A tyrosine stands out among the lysines, arginines and small polar residues that make up much of this site on the ferric uptake regulation protein from Spirochaetia. The binder was a helical miniprotein of 66 residues.

Target sequence: MNREKQEAILNKTQPAVRMEMQTFSEYLQKEGLKITNQRMLVAERIFSLHNHFTAEGLLEEFKDQRDQISKATIYRILSIMVSAGLLQEHNFGKDYKYYEHIIGHKHHDHIICTVCGKIVEFLDERIEQLQEQAARENGFKITGHSLNIYGTCNEHSSSK

Starting binder sequence: SAVLTDDQEDLVEDAAYLIIELEKHKGRSPAMVKQLLADLARYAKAGDQKGLFRVIDIVAEEMAKQ

Predicted structure:
Amino acid sequence: MNREKQEAILNKTQPAVRMEMQTFSEYLQKEGLKITNQRMLVAERIFSLHNHFTAEGLLEEFKDQRDQISKATIYRILSIMVSAGLLQEHNFGKDYKYYEHIIGHKHHDHIICTVCGKIVEFLDERIEQLQEQAARENGFKITGHSLNIYGTCNEHSSSK
Amino acid sequence: SAVLTDDQEDLVEDAAYLIIELEKHKGRSPAMVKQLLADLARYAKAGDQKGLFRVIDIVAEEMAKQ
Repeated sequence: MNREKQEAILNKTQPAVRMEMQTFSEYLQKEGLKITNQRMLVAERIFSLHNHFTAEGLLEEFKDQRDQISKATIYRILSIMVSAGLLQEHNFGKDYKYYEHIIGHKHHDHIICTVCGKIVEFLDERIEQLQEQAARENGFKITGHSLNIYGTCNEHSSSK
Repeated sequence: SAVLTDDQEDLVEDAAYLIIELEKHKGRSPAMVKQLLADLARYAKAGDQKGLFRVIDIVAEEMAKQ
């Protein structure tokens, strides 16, 4: 992809997505990885997603473009973005992985329905403060955490 | 003669990287990895697009496994 075509893609992209795309491009250059039209198109779609997504869901979005954007391209980009710290990979008790982008998103925790797979993002400052207190009382400074709550949603709970 | 497009050359590079990752991070046998890389190289040299996509599908299936 030539520079003019790449610049045209970036100019049409939403401002927040444009910043993430620039960060991705800089990472590719830093690591000596080629900046290709395929990678930029898939990355732009990934950064435009607002929720968790799966590799399979992303593959489906590009099903009509497989002669240009292969399955290998998609899996390669996911690997690069996780390594770059642009995506967080989750295994919510399933045989497949979920992804969410990190940049531009505040910390949140997850509640997962074990029946239907519904994922609820939440942040409760009281829980955050209790985590900090527990760490301090045990001689630790928190540098991060991950909280997954598993249960059944109202549609799959047999009683109130 | 059969010549790969720029996009097809890029997908060959991506596939090769993933095949190597199958050994390093997914524990697939060196024999499987060697065969996939040999097939990928052979199909790329011949311009055999159907062969390329068959290798890519195998790699994608292996990448989807835990």

All structures and all changes in binding came from computation, and none was measured. Each variant was built on, and compared with, the best design at that point, called the parent. Swaps always refer to binder residues. The first parent was the starting design, which could not be placed reliably on the target.

## Variant 1: D10T+D14Q

With D10T+D14Q, predicted binding went down. Two aspartates in the binder's first helix became neutral polar residues, removing two negative charges about a turn apart. Neither design had a dependable placement, so contacts could not explain the decline, and the parent was kept.

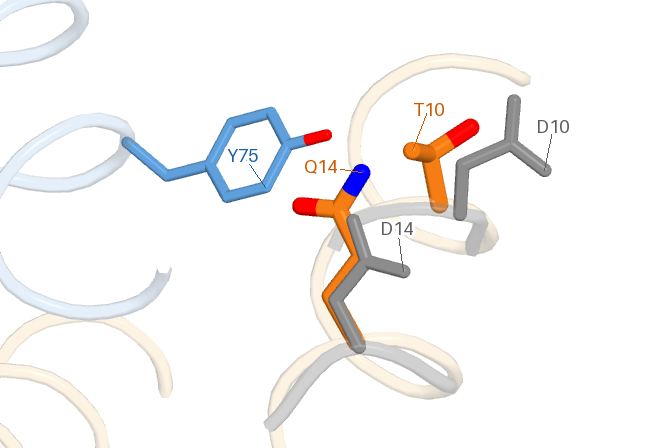
D14Q and D10T with target Tyr75, the old binder laid onto the new pose; old side chains are gray, new ones orange and target residues blue. Dashes in these pictures mark polar contacts in a single prediction; only those that persist from model to model count as bonds in the text.

## Variant 2: Y17F+I56L

Versus the parent, Y17F+I56L was predicted to bind worse. Both swaps were conservative: Tyr17 in the first helix lost its hydroxyl, and Ile56 in the third became its differently branched isomer. The binding mode stayed uncertain, and neither swap was retained.

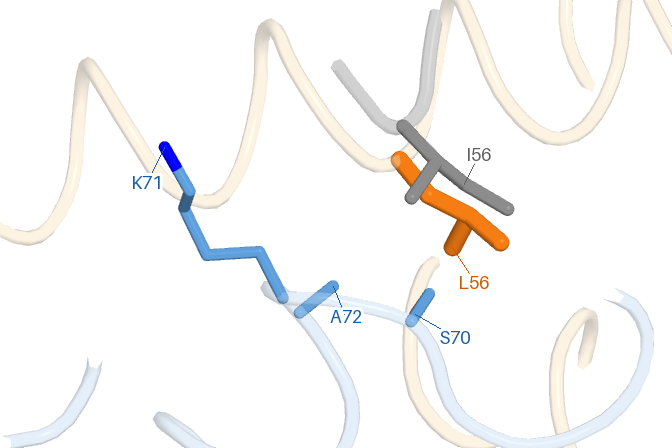
I56L with target Ser70, Lys71 and Ala72.

## Variant 3: M63I+Q66I

M63I+Q66I yielded a binder modelled to grip the target less firmly than the parent. Isoleucine replaced a flexible methionine late in the third helix and the polar glutamine at the chain's end. The more hydrophobic tail brought no credible docking arrangement and was dropped.

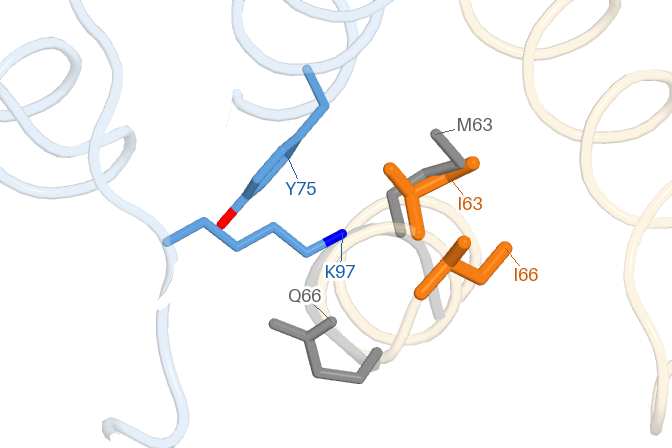
Q66I and M63I with target Tyr75 and Lys97, the old binder laid onto the new pose.

## Variant 4: D14E+A60G

The computed effect of D14E+A60G was to reduce binding. Position 14 kept its charge on a longer side chain, while position 60 in the third helix lost its methyl group. Glycine tends to destabilize helices, but without a trustworthy interface this remained only a possible cause. The parent stood.

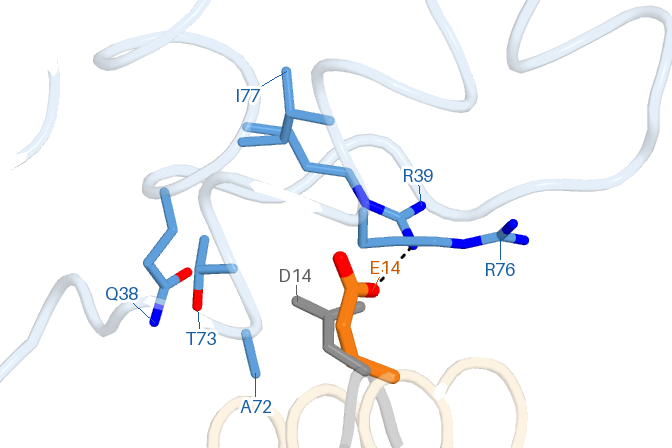
D14E with target Gln38, Arg39, Ala72, Thr73, Arg76 and Ile77.

## Variant 5: D7A+D57L

Given D7A+D57L, the variant was expected to fall short of the parent in binding. One aspartate in the first helix and one in the third gave way to nonpolar residues. The binder's position remained unresolved, leaving no contacts to interpret, and the pair was discarded.

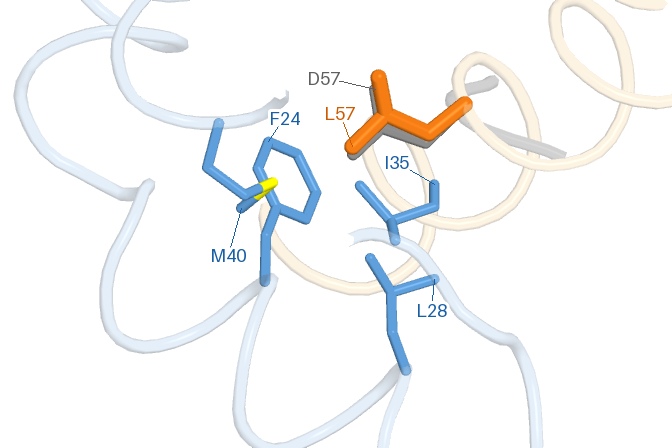
D57L with target Phe24, Leu28, Ile35 and Met40, the old binder laid onto the new pose.

## Variant 6: L18I+M63F

Computed against the parent, L18I+M63F came out negative for binding. It put a β-branched residue into the first helix and a rigid aromatic ring into the third. Reshaping these two hydrophobic side chains produced no well-defined complex, and the parent was unchanged.

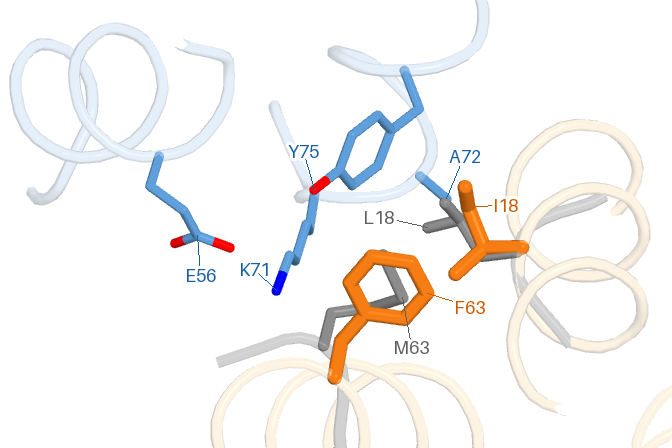
L18I and M63F with target Glu56, Lys71, Ala72 and Tyr75, the old binder laid onto the new pose.

## Variant 7: D14L+A60Y

With D14L+A60Y, predicted binding fell. Leucine removed the charge at position 14, and tyrosine added considerable bulk at position 60. Again neither design docked convincingly, so the loss had no structural explanation, and both swaps were set aside.

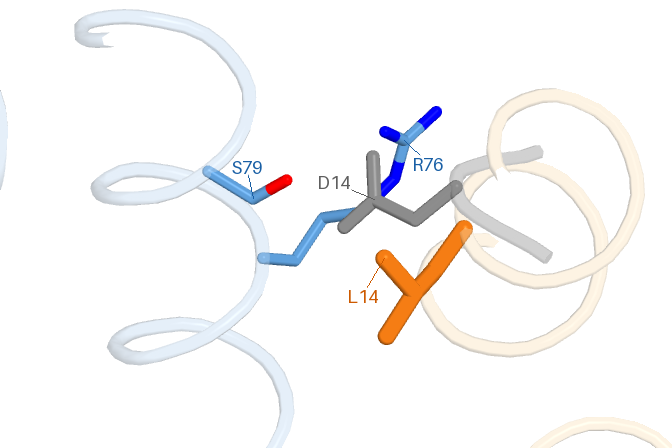
D14L with target Arg76 and Ser79, the old binder laid onto the new pose.

## Variant 8: D10L+F53N

Versus the parent, D10L+F53N was predicted to bind far better. The binder now took up a well-defined position, with Leu10 in its first helix resting against target Gln38. Asn53, in the third helix, made no consistent contact with the target.

Leucine can cover the methylene groups of a glutamine without the cost of stripping water from a carboxylate, which may be why it suited this spot. Removing the large Phe53 ring could also have helped indirectly, so neither swap could take sole credit. Both were carried into the new parent.

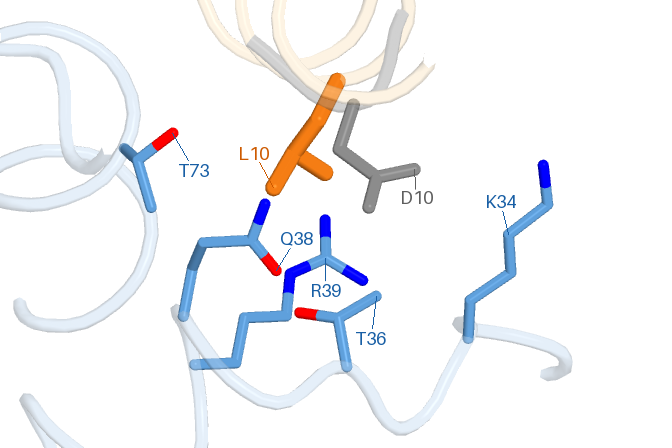
D10L with target Lys34, Thr36, Gln38, Arg39 and Thr73.

## Variant 9: L18F+K26R

L18F+K26R yielded a binder modelled to hold the target far less firmly. In the parent's first helix, Leu18 lay against target Ala72 and Tyr75, and Lys26 sat near the likewise positive target Lys97. After the swaps, the binder could no longer be placed reliably. Phenylalanine may have been too bulky for the space leucine occupied, while arginine preserved the potential charge repulsion. Neither was kept.

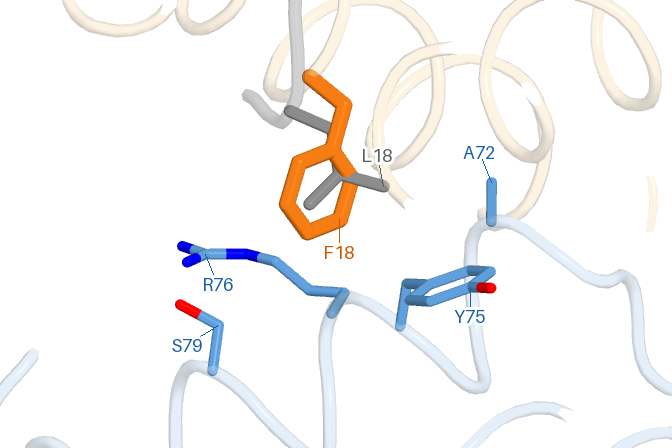
L18F with target Ala72, Tyr75, Arg76 and Ser79.

## Variant 10: D14E+L18W

The computed effect of D14E+L18W was to reduce binding sharply. The parent's Asp14 formed a salt bridge with target Arg39, hydrogen-bonded to Thr73, and nestled among Ala72, Thr73 and Arg76. The variant had no dependable binding mode. Glutamate's extra methylene could have pushed the carboxylate out of this close arrangement, or tryptophan could have crowded target Ala72 and Tyr75, where Leu18 had fitted. The parent was retained.

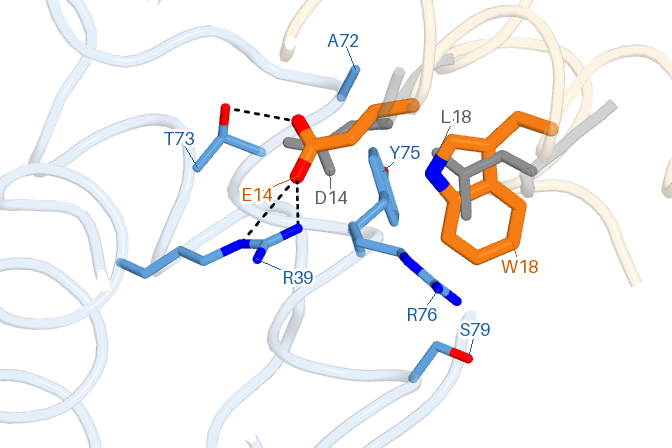
D14E and L18W with target Arg39, Ala72, Thr73, Tyr75, Arg76 and Ser79.

## Variant 11: L10T+D14Y

Given L10T+D14Y, the variant was expected to bind far more weakly than the parent. Threonine offered less nonpolar surface where Leu10 had met target Gln38, and the large, neutral tyrosine could not reproduce the salt bridge from Asp14 to target Arg39. Either change might explain why the placement became uncertain, and both were rejected.

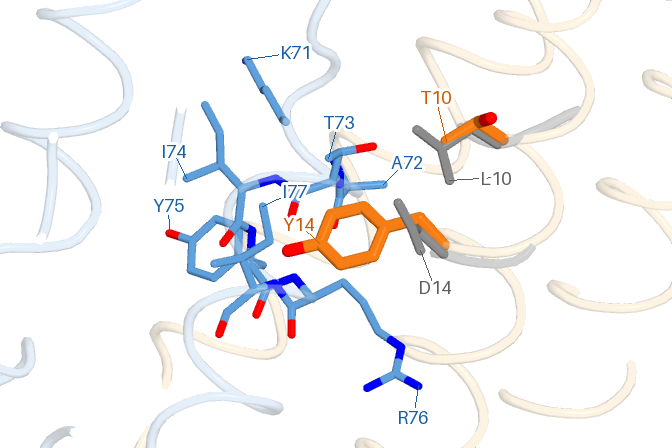
D14Y and L10T with target residues Lys71 through Ile77, the variant laid onto the earlier design's pose.

## Variant 12: D7E+L10K

Computed against the parent, D7E+L10K was strongly negative for binding. Both positions had engaged target Gln38, Asp7 through a hydrogen bond and Leu10 through close packing, and the variant lacked a credible interface. Lysine may have brought an unwelcome positive charge toward target Arg39, and the longer glutamate may have spoiled the hydrogen-bond geometry. The parent stood.

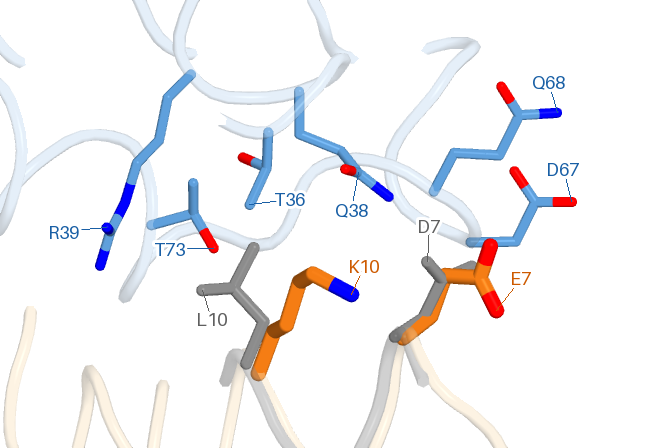
L10K and D7E with target Thr36, Gln38, Arg39, Asp67, Gln68 and Thr73.

## Variant 13: L18F+H25Q

With L18F+H25Q, predicted binding dropped steeply. Leu18 had contacted target Ala72 and Tyr75, whereas His25, farther along the first helix, had no lasting partner on the target. The variant's docking was unresolved, and it was discarded. Aromatic residues at position 18 had now accompanied large losses with different partner swaps, which suggested a size limit there, although no variant tested it alone.

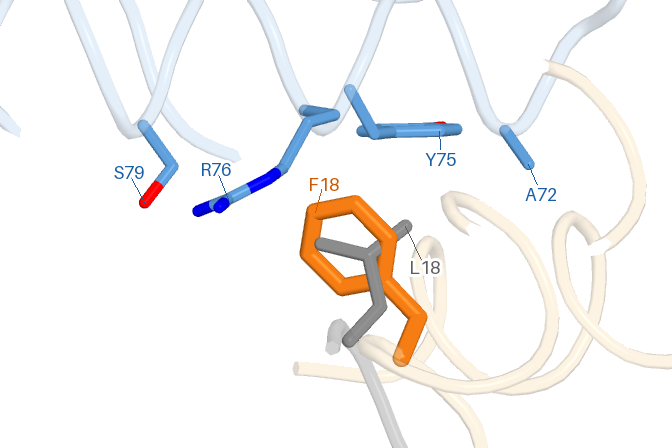
L18F with target Ala72, Tyr75, Arg76 and Ser79.

## Variant 14: L11E+A64S

Versus the parent, L11E+A64S was predicted to bind better. Glu11 in the first helix lay against target Ser70, as leucine had. Near the end of the third helix, Ala64 had only grazed target Glu56, Tyr75 and Asp95; serine did the same and also brushed Tyr96.

Such similar contacts did not explain the gain. An added negative charge may have complemented this largely basic site, and polar side chains may have suited its edges. Both swaps passed into the new parent.

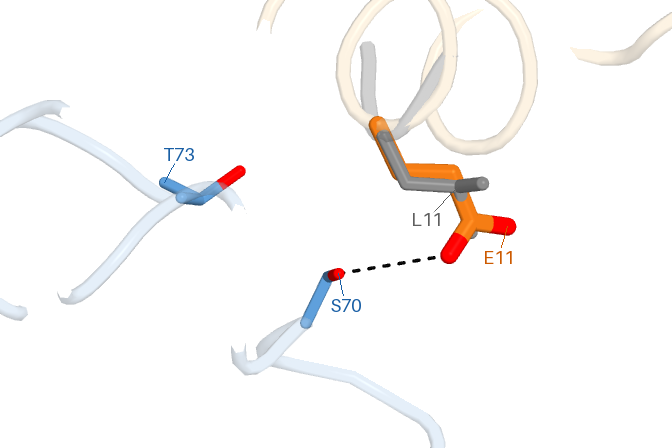
L11E with target Ser70 and Thr73.

## Variant 15: D7N+I56D

D7N+I56D yielded a binder modelled to grip the target more firmly than the parent. Asn7 preserved the hydrogen bond to target Gln38 and added a contact with Gln68. In the third helix, Ile56 had leaned on target Lys71 and Ala72, whereas Asp56 sat against Ser70 and Lys71 and hydrogen-bonded to the backbone of Lys71 and Ala72. Elsewhere, binder Leu18 lost its contact with target Tyr75.

Backbone amides at the start of a helix often lack hydrogen-bond partners, and a short carboxylate is well suited to capping them. Asp56 plausibly played this role, though its share could not be separated from that of Asn7. This variant became the parent.

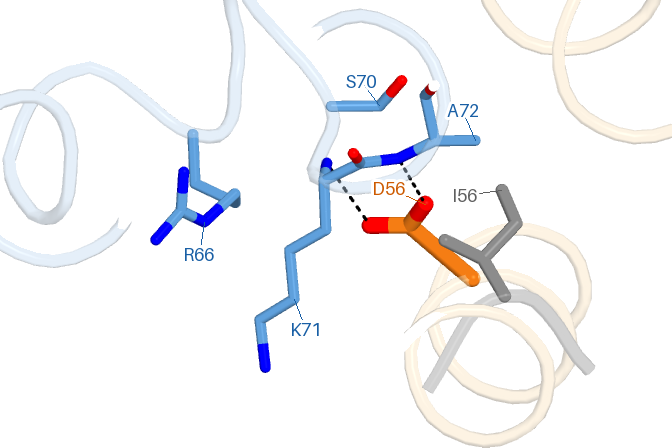
I56D with target Arg66, Ser70, Lys71 and Ala72.

## Variant 16: Y17R+A60F

The computed effect of Y17R+A60F was to weaken binding greatly. Binder Tyr17 had rested against target Arg76; arginine maintained the contact but set two positive charges side by side. Binder Ala60 had fitted against target Lys71 and Tyr75, and phenylalanine additionally reached target Glu56 and Leu59, while binder Leu18 regained Tyr75.

The broader contact thus did not rescue the design. Repulsion at position 17, crowding at position 60, or both probably outweighed it, and the parent was kept.

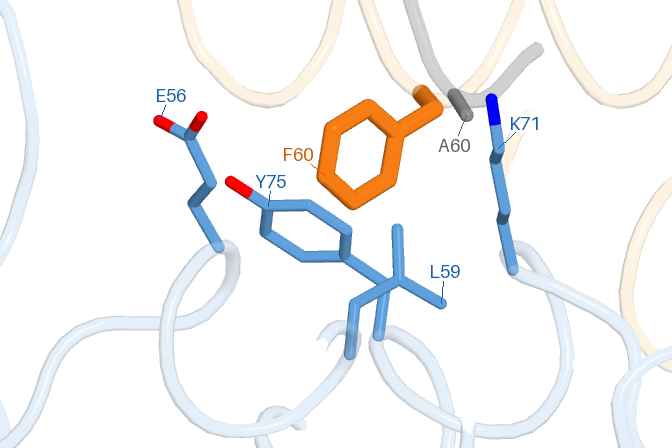
A60F with target Glu56, Leu59, Lys71 and Tyr75.

## Variant 17: A15K+D56E

Given A15K+D56E, the variant was expected to fall far short of the parent in binding. Position 15 in the first helix only skimmed target Ala72, whether as alanine or lysine. Binder Glu56 retained the contact and backbone hydrogen bond with target Lys71, but lost the bond to Ala72 and the contact with Ser70. Binder Asn7 also parted from target Gln68, while binder Leu18 recovered Tyr75.

Because the charge at position 56 was unchanged, side-chain length appeared to matter for the backbone bonds. Lys15 may have added to the loss by bringing positive charge toward a basic surface. Neither swap was adopted.

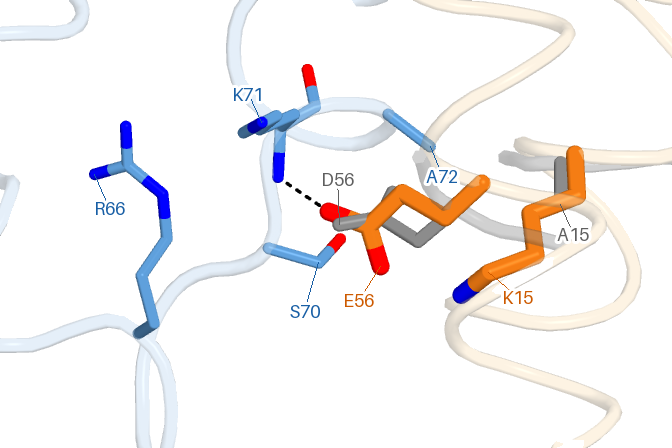
D56E and A15K with target Arg66, Ser70, Lys71 and Ala72.

## Variant 18: L10T+D14I

Computed against the parent, L10T+D14I came out strongly negative for binding. Leu10 had spread across target Thr36, Gln38 and Arg39, but threonine scarcely reached Arg39. Ile14 still lay among target Ala72, Thr73 and Arg76, yet lacked aspartate's salt bridge to Arg39 and hydrogen bond to Thr73.

The binder also shifted, with Asn7 losing target Gln38 and Gln68, and Glu11 losing target Ser70. This suggested that positions 10 and 14 together held the first helix in register. The parent was retained.

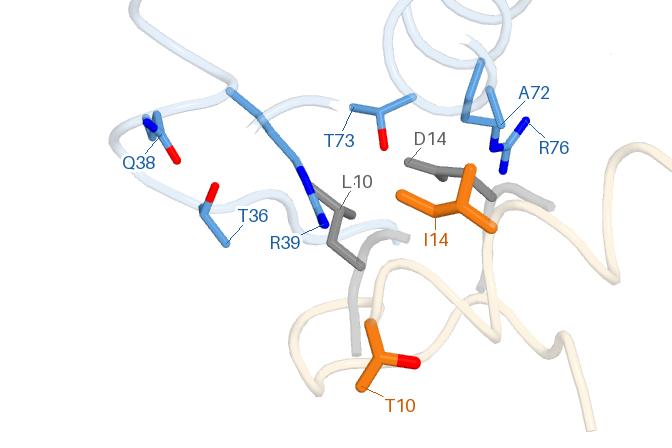
D14I and L10T with target Thr36, Gln38, Arg39, Ala72, Thr73 and Arg76.

## The best design and what the predictions favored

Variant 15 was the best overall, with far better predicted binding than the start and a confidently modelled interface. It carried D7N+D10L+L11E+F53N+I56D+A64S.

Final binder sequence: SAVLTDNQELEVEDAAYLIIELEKHKGRSPAMVKQLLADLARYAKAGDQKGLNRVDDIVAEEMSKQ

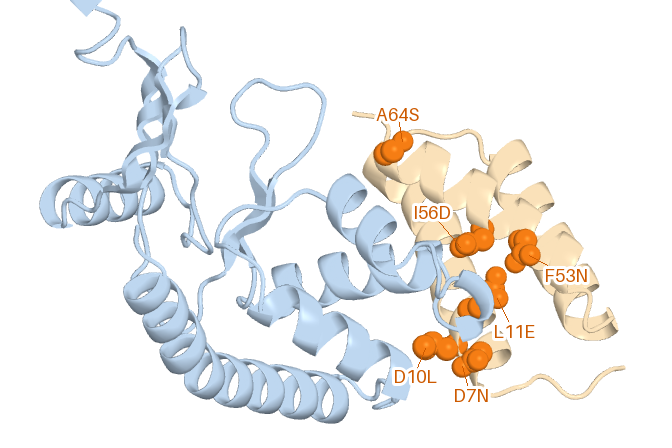
The whole final complex, with the target pale blue, the binder pale orange and side chains that differ from the start as orange spheres.

The predictions favored a binder that met this basic site with its first and third helices, combining well-placed acids with modestly sized nonpolar residues. Since swaps came in pairs, the preferences at single positions remained inferences.

On the first helix, they favored aspartate at 14, linking target Arg39 and Thr73, flanked by leucine at 10 over Thr36, Gln38 and Arg39 and leucine at 18 against Ala72. Binder Asn7 hydrogen-bonded to target Gln38, Glu11 met target Ser70, and Tyr17 lay against target Arg76. Binder Glu9 and Glu13, which were never varied, formed salt bridges with target Lys34.

On the third helix, they favored a short acid at 56 for the backbone of target Lys71 and Ala72. Binder Asp57 paired with the charge of Lys71, the small Ala60 fitted against Lys71 and Tyr75, and binder Met63 also contacted that tyrosine.

The predictions disfavored variants that replaced Asp14 or Asp56, even with glutamate, or that placed aromatic rings at 18 or 60. They likewise disfavored variants with threonine at 10, or with a new positive charge at 10, 15 or 17, close to the target's own arginines and lysines.